Substitutions in a minibinder against a UspA domain

The target was a UspA domain-containing protein from a Chitinophagaceae bacterium. Its binding site comprised a strand near the C-terminus, a loop near the N-terminus, and neighbouring helices and loops.

Target sequence: MHPDSSSASELSIPVYRKVAIGLDFGTNDHKLLGAAIGQARADTEFILIHIVESPSAIIHGHETADAETEKDRARLNEYVEQMQKRGFRAKAVLGFKNSATEIIRIVKEEDADLLVLGTHGHTGFRDFFYGTTINTVRHELSIPVLVINV

Starting minibinder, 67 residues: MLEMTLFVLGLEVIIDQENNRLRVYDEDGEELVDREGGPVVYVFQDEDVITFYLKNGKPFKLRLERR

Here is the predicted structure of the unmutated complex.
Amino acid sequence: MHPDSSSASELSIPVYRKVAIGLDFGTNDHKLLGAAIGQARADTEFILIHIVESPSAIIHGHETADAETEKDRARLNEYVEQMQKRGFRAKAVLGFKNSATEIIRIVKEEDADLLVLGTHGHTGFRDFFYGTTINTVRHELSIPVLVINV
Amino acid sequence: MLEMTLFVLGLEVIIDQENNRLRVYDEDGEELVDREGGPVVYVFQDEDVITFYLKNGKPFKLRLERR
Repeated sequence: MHPDSSSASELSIPVYRKVAIGLDFGTNDHKLLGAAIGQARADTEFILIHIVESPSAIIHGHETADAETEKDRARLNEYVEQMQKRGFRAKAVLGFKNSATEIIRIVKEEDADLLVLGTHGHTGFRDFFYGTTINTVRHELSIPVLVINV
Repeated sequence: MLEMTLFVLGLEVIIDQENNRLRVYDEDGEELVDREGGPVVYVFQDEDVITFYLKNGKPFKLRLERR
């Protein structure tokens, strides 16, 4: 006699195909990565997103802007490598200037079906969210948005 | 453990893994769900249905049918 009843419900669990993650290179990025992995399966692809701060137009203008973009690209690629070492497909996508607009654009262009974002210090479920970026993104996108309270 | 908030279908879903608590609020702040159970191990949204997969129990489904 074959024991099989508990396996049936797990065999029917659907999966997210593409999970987008917004990373700000802060101390909580690894919590966001861990939470995204928890919502993934082996064939899930990760889209790691970072929005480059507006290039400075000050005395270090053009050179500073180029160096900052390359530094951010290298940082983001380090996360991609970490995900790949864990057996996940992953790629890096940079956005520029406006965080909400660029996150929305990238999520739509990549056809992601889950977006993971983080937040900084809040209390209560209604007051957890103060960033205009998260509020704009969750209203403009039709996919689920998972916010990690850090 | 982390507290997570899922925004989906106009709902606000609070997942408290430490206390094995799941709460769901609509756009007006009305509490639709407040339950205990085994930990939520996975959450998936498909069309109008949100399925909460529990470590120790049958999946729990919430269907949004009205406006």

All structures and outcomes were computed rather than measured, with each mutant judged by its predicted interface.

Initially, the binder's first strand paired with the target's strand, with backbone hydrogen bonds from binder Glu3, Thr5 and Phe7 to target Asn149, Val147 and Val145. Binder Tyr42 and Phe44, on the fifth strand, lay against the target's N-terminal loop. Each mutant was built on and compared with the template, the best design so far.

1. Thr5Val+Tyr53Ile was predicted to impair binding. Binder Thr5 had paired with target Val147, and binder Tyr53 had rested against target Ile13. The mutant could not be placed reliably, and the effects of removing the threonine hydroxyl and the aromatic ring were not separated.

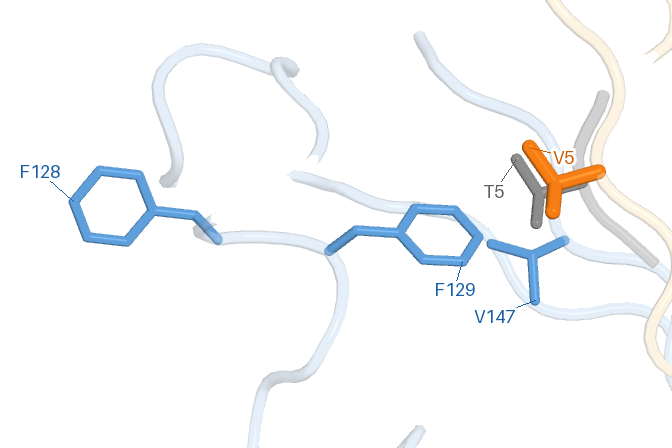
Thr5Val near target Phe128, Phe129 and Val147, with the old side chain gray, the new one orange and target residues blue. In every panel, a dashed line is a polar contact in that particular model; the discussion ignores those that don't recur across predictions.

2. Leu6Ala+Gln45His gave a large predicted loss. Binder Leu6 had contacted target Leu146, and binder Gln45 target Pro144. No dependable complex emerged, although shortening the leucine plausibly removed useful hydrophobic packing.

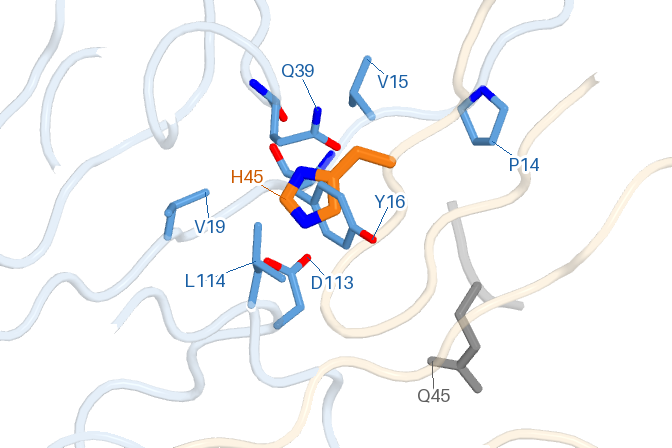
Gln45His with target Pro14, Val15, Tyr16 and Gln39.

3. Tyr25Ile+Gln45Ala was favored by the calculation and became the template. Binder position 25, on the third strand, had no consistent target contact before or after. Ala45 only grazed target Tyr16 and Pro144, so the contacts did not explain the gain.

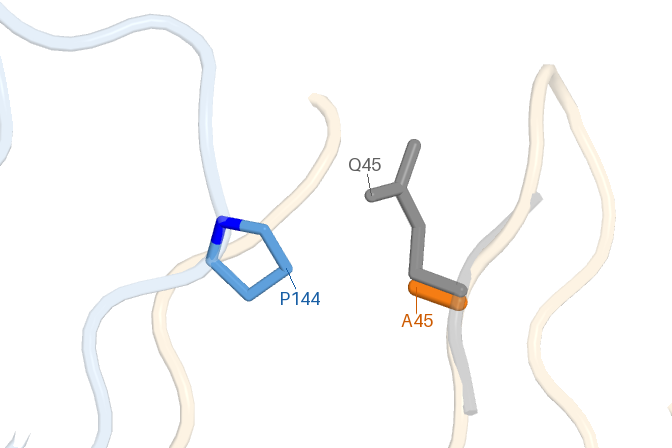
Gln45Ala beside target Pro144.

4. Glu3Ile+Glu36Tyr was predicted to be very damaging. Binder Glu3 had paired with target Asn149 through its backbone, while Glu36, on the binder's fourth strand, had no regular target partner. The mutant's placement was uncertain, leaving the cause unclear.

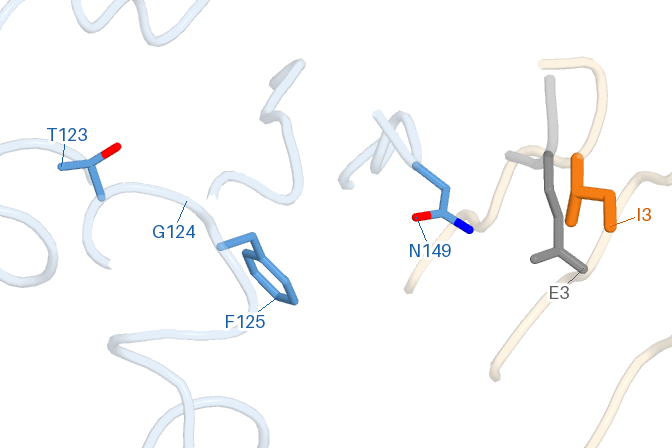
Glu3Ile near target Thr123, Gly124, Phe125 and Asn149.

5. Glu3Ile+Asn19Arg+Ile25Tyr was expected to be a stronger binder and was carried forward. Binder Ile3 kept the backbone bond to target Asn149, while loop position 19 and the restored Tyr25 made no persistent target contact. The gain had no obvious source, but Ile3 was evidently acceptable in this combination.

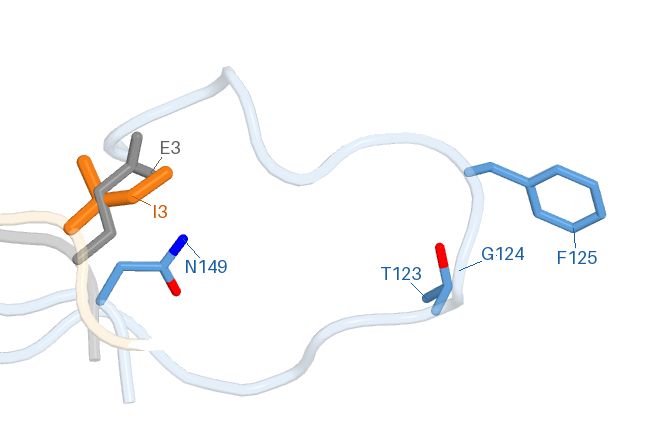
Glu3Ile alongside target Asn149 and Thr123 to Phe125.

6. Val8Thr was strongly disfavored by the calculation. Binder Val8 had leaned on target Pro144, and the mutant had no reliable binding mode. Threonine is similar in shape but replaces a methyl with a hydroxyl, which this template apparently did not accommodate.

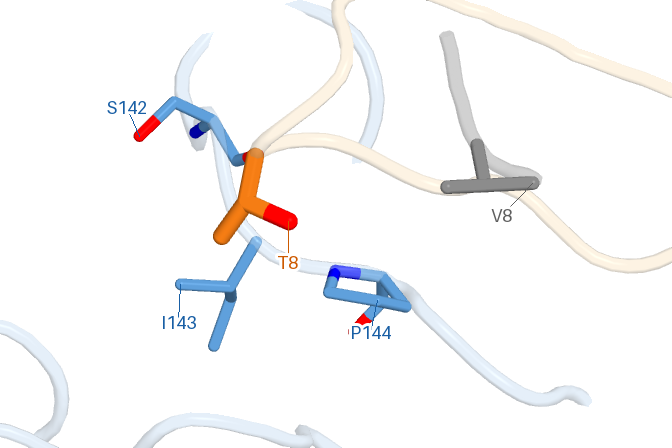
Val8Thr with target Ser142, Ile143 and Pro144.

7. Leu9Gln+Val41Ile brought a predicted gain, and both substitutions were kept. Binder loop position 9 still had no stable target contact, and Ile41 brushed target Gly38 and Gln39 as valine had. These contacts offered no explanation.

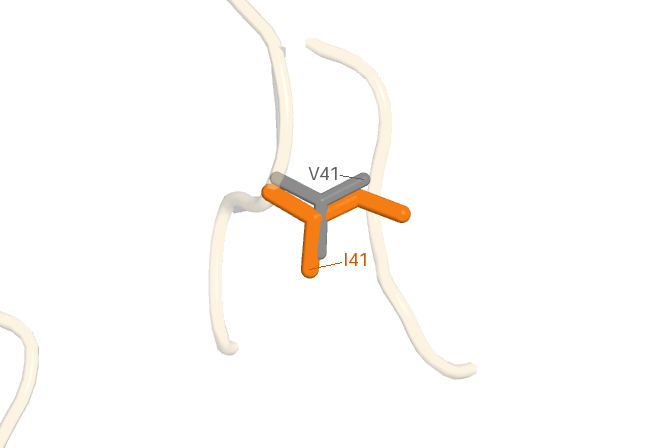
Val41Ile, with no target residue near enough to draw.

8. Val8Thr, made on the current template, was predicted to improve binding and was adopted. Binder Thr8 sat against target Pro144 just as valine had. The template differed from that of mutant 6 only by Leu9Gln+Val41Ile, so the reversal suggested dependence on the surrounding binder sequence.

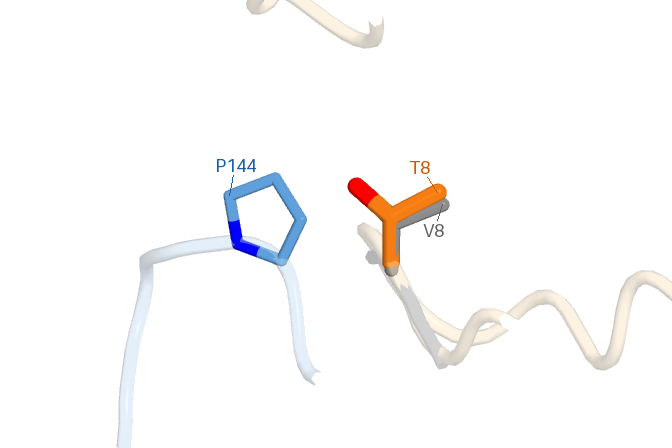
Val8Thr beside target Pro144.

9. Gln17Asn+Phe44His was predicted to be advantageous and became the template. Binder His44 preserved the ring packing against target Pro14, Val15 and Tyr16 and added a hydrogen bond to the Val15 backbone, which a phenyl ring cannot make. Binder Leu2 also gained contact with target Ile148, and binder Ile3 with target His122 and Thr123. Binder loop position 17 did not consistently engage the target, making His44 the likelier, though unproven, contributor.

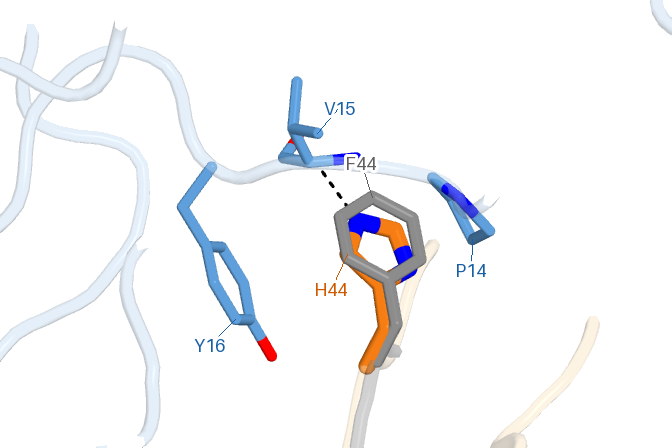
Phe44His with target Pro14, Val15 and Tyr16.

10. Thr5Lys+Arg19Gln was expected to be a much weaker binder. Binder Thr5 had hydrogen-bonded to target His122, Tyr130 and Val147, whereas Lys5 met target Ile13 in a shifted pose. Binder Gln19 lacked the bond that Arg19 had by then formed to the target Thr123 backbone. The long, charged lysine may have fitted poorly, but either substitution could have contributed.

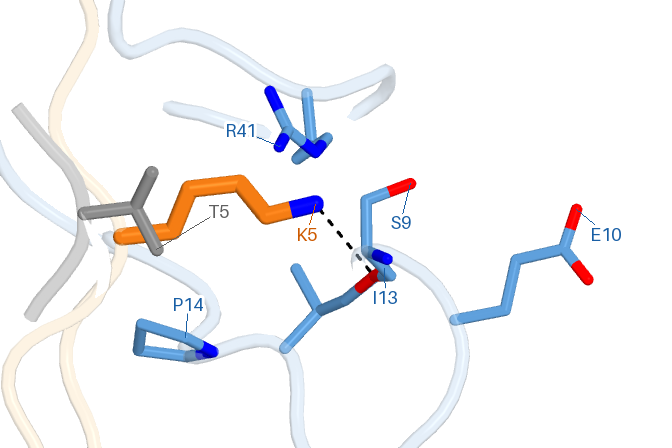
Thr5Lys with target Glu10, Ile13, Pro14 and Arg41.

11. Met4Thr+Val43Thr produced a large predicted loss. Binder Met4 had spanned target Leu146 and Ile148, but the shorter threonine reached only Leu146. Binder position 43 lost its backbone bonds to target Tyr16 and Gln39. The binder moved, picking up contacts with target Phe125 that apparently did not compensate.

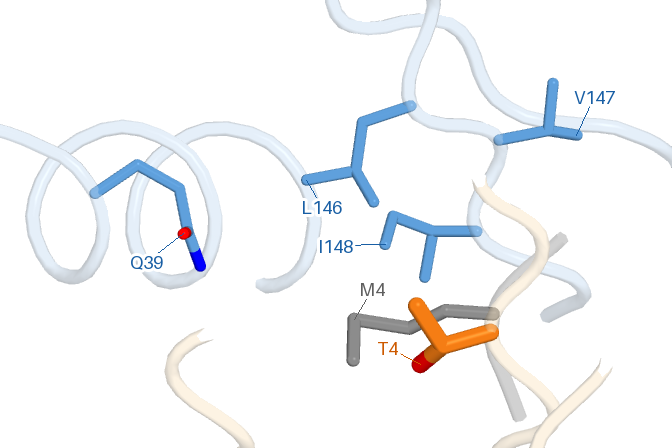
Met4Thr near target Gln39, Leu146, Val147 and Ile148.

12. Leu6Met+Ile41Val was predicted to be tolerated, with essentially no change, and the template stood. Binder Met6 retained target Leu146 and also reached Pro144, while binder Val41 remained peripheral. Another sizeable hydrophobic side chain therefore seemed acceptable at position 6.

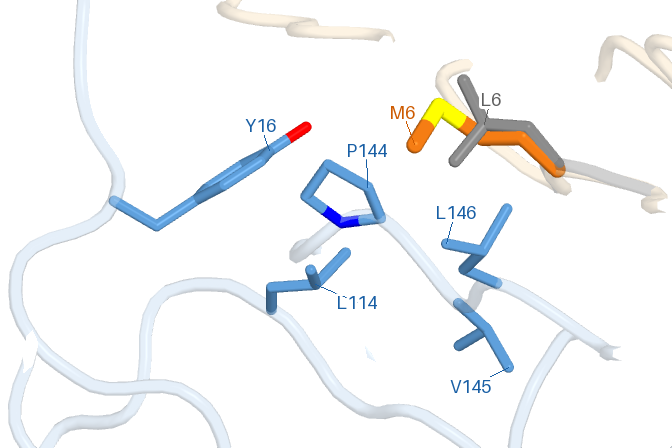
Leu6Met among target Tyr16, Pro144 and Leu146.

13. Met4Gln+Asp16Tyr was predicted to impair binding severely. Binder Gln4 still touched target Leu146 and Ile148, but placing a polar amide against them may have been costly. Tyr16, on the binder's second strand, lost the aspartate's faint contacts with target Thr123 and Gly124, and binder Leu2 and Ile3 also gave up some of their earlier packing.

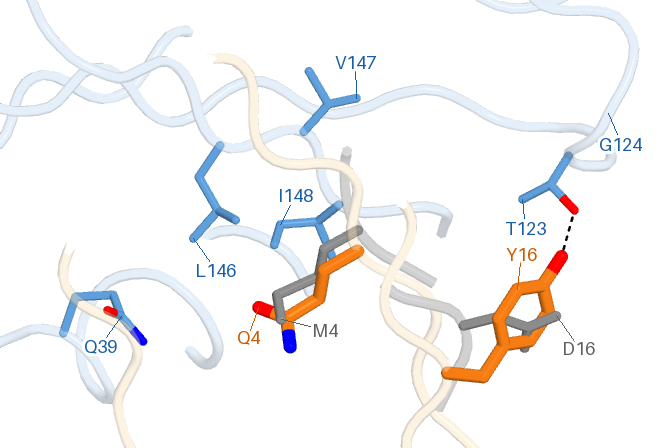
Met4Gln+Asp16Tyr with target Thr123, Gly124, Leu146 and Ile148.

14. Leu6Glu+Tyr42Asn was heavily disfavored by the calculation, and no trustworthy pose was found. Binder Tyr42 had covered target Ile13, Tyr16, Gln39 and Arg41 and bonded to the Pro14 backbone. Removing that broad ring and introducing a charge beside target Leu146 were both plausible causes.

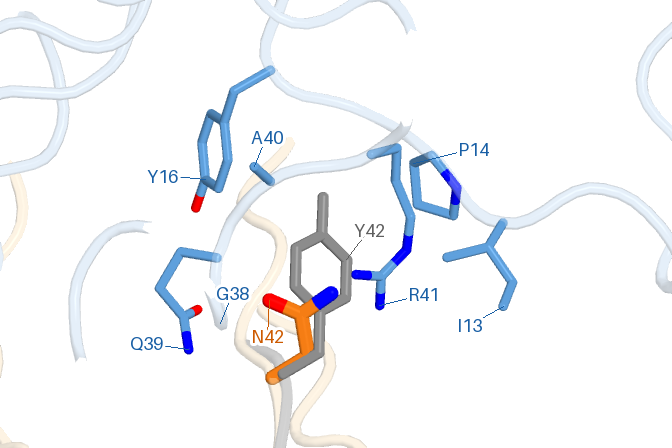
Tyr42Asn among target Ile13, Pro14, Tyr16, Gln39 and Arg41.

15. For Phe7Glu+Tyr53Asp, the predicted loss was large. Binder Phe7 had nestled against target Tyr130, Arg138 and Val147, and binder Tyr53 against target Ile13. Carboxylates probably could not replace this aromatic packing, although the mutant's position was too uncertain to inspect.

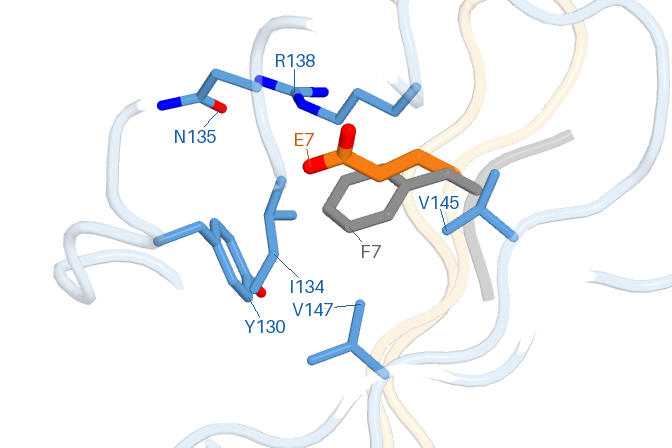
Phe7Glu near target Tyr130, Ile134, Arg138 and Val147.

16. Phe7Trp+Arg19Met was expected to be a weaker binder. Binder Trp7 kept its contact with target Arg138 and its backbone bond to Val145 but lost Tyr130 and Val147, perhaps because the larger ring fitted less well. Binder Met19 also lacked the bond to target Thr123, and binder Ile3 lost its packing on that loop.

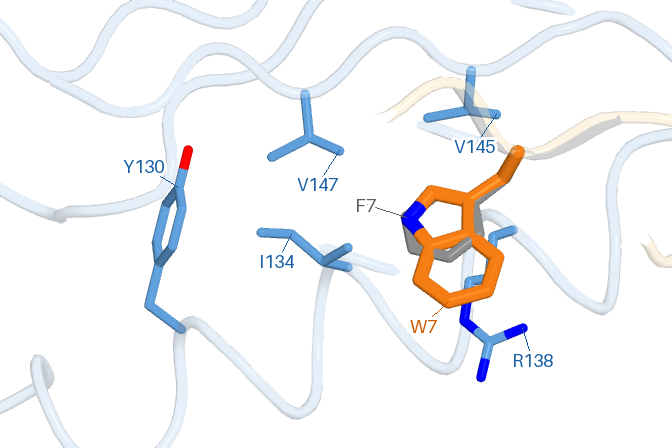
Phe7Trp with target Tyr130, Arg138, Val145 and Val147.

17. His44Val was predicted to be highly damaging. Binder Val44 touched only target Pro14, losing Val15, Tyr16 and the hydrogen bond, while binder Tyr42 lost target Tyr16 and Arg41. This single substitution suggested that a short, branched side chain could not cover the loop as either ring had.

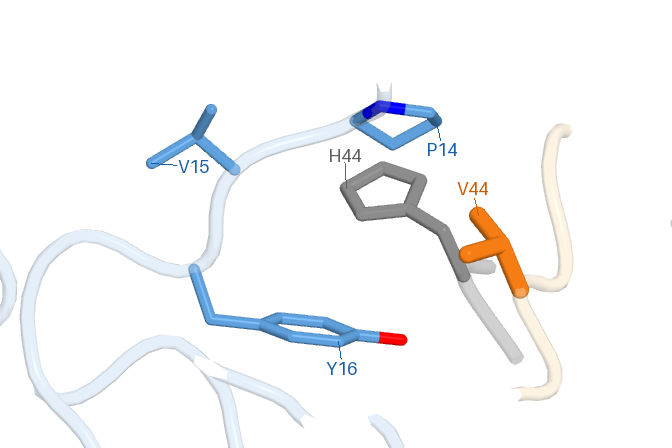
His44Val beside target Pro14, Val15 and Tyr16.

18. Phe7Leu+Glu12Pro led to a large predicted loss, with no credible placement. Glu12, on the binder's second strand, had formed a salt bridge with target Arg126 and a hydrogen bond to Tyr130. Proline could supply neither and may have distorted the strand, but its effect was not separated from losing the binder's Phe7 ring.

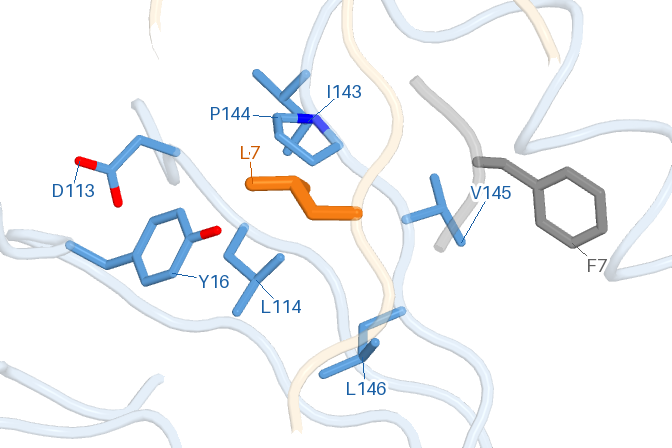
Phe7Leu with target Ile143, Pro144, Val145 and Leu146.

The best design was mutant 9, carrying Glu3Ile+Val8Thr+Leu9Gln+Gln17Asn+Asn19Arg+Val41Ile+Phe44His+Gln45Ala. Its interface was modelled confidently, and it was expected to be a much stronger binder than the starting design.

Final sequence: MLIMTLFTQGLEVIIDNERNRLRVYDEDGEELVDREGGPVIYVHADEDVITFYLKNGKPFKLRLERR

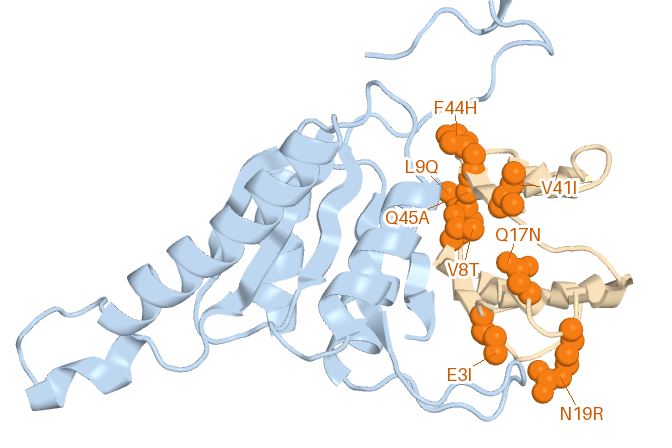
The final complex, with the target pale blue, the binder pale orange and side chains differing from the start as orange spheres.

Overall, the predictions favored a binder strand paired with target Val145 to Asn149. It carried sizeable hydrophobic residues at positions 4 and 6 over target Leu146 and Ile148, a small hydrogen-bonding threonine at 5, and phenylalanine at 7. Against the target's N-terminal loop, they favored rings able to both pack and hydrogen-bond, binder Tyr42 and His44, supported by Tyr53. Binder Ile3, Glu12 and Arg19 engaged the target's His122 to Tyr130 region. Mutants that shortened the main packing residues or gave them charges or amides were disfavored, as were those with lysine at 5 or proline at 12, though only His44Val among them was tested alone. The preference at binder position 8 depended on the template, and several gains came without an explanatory contact.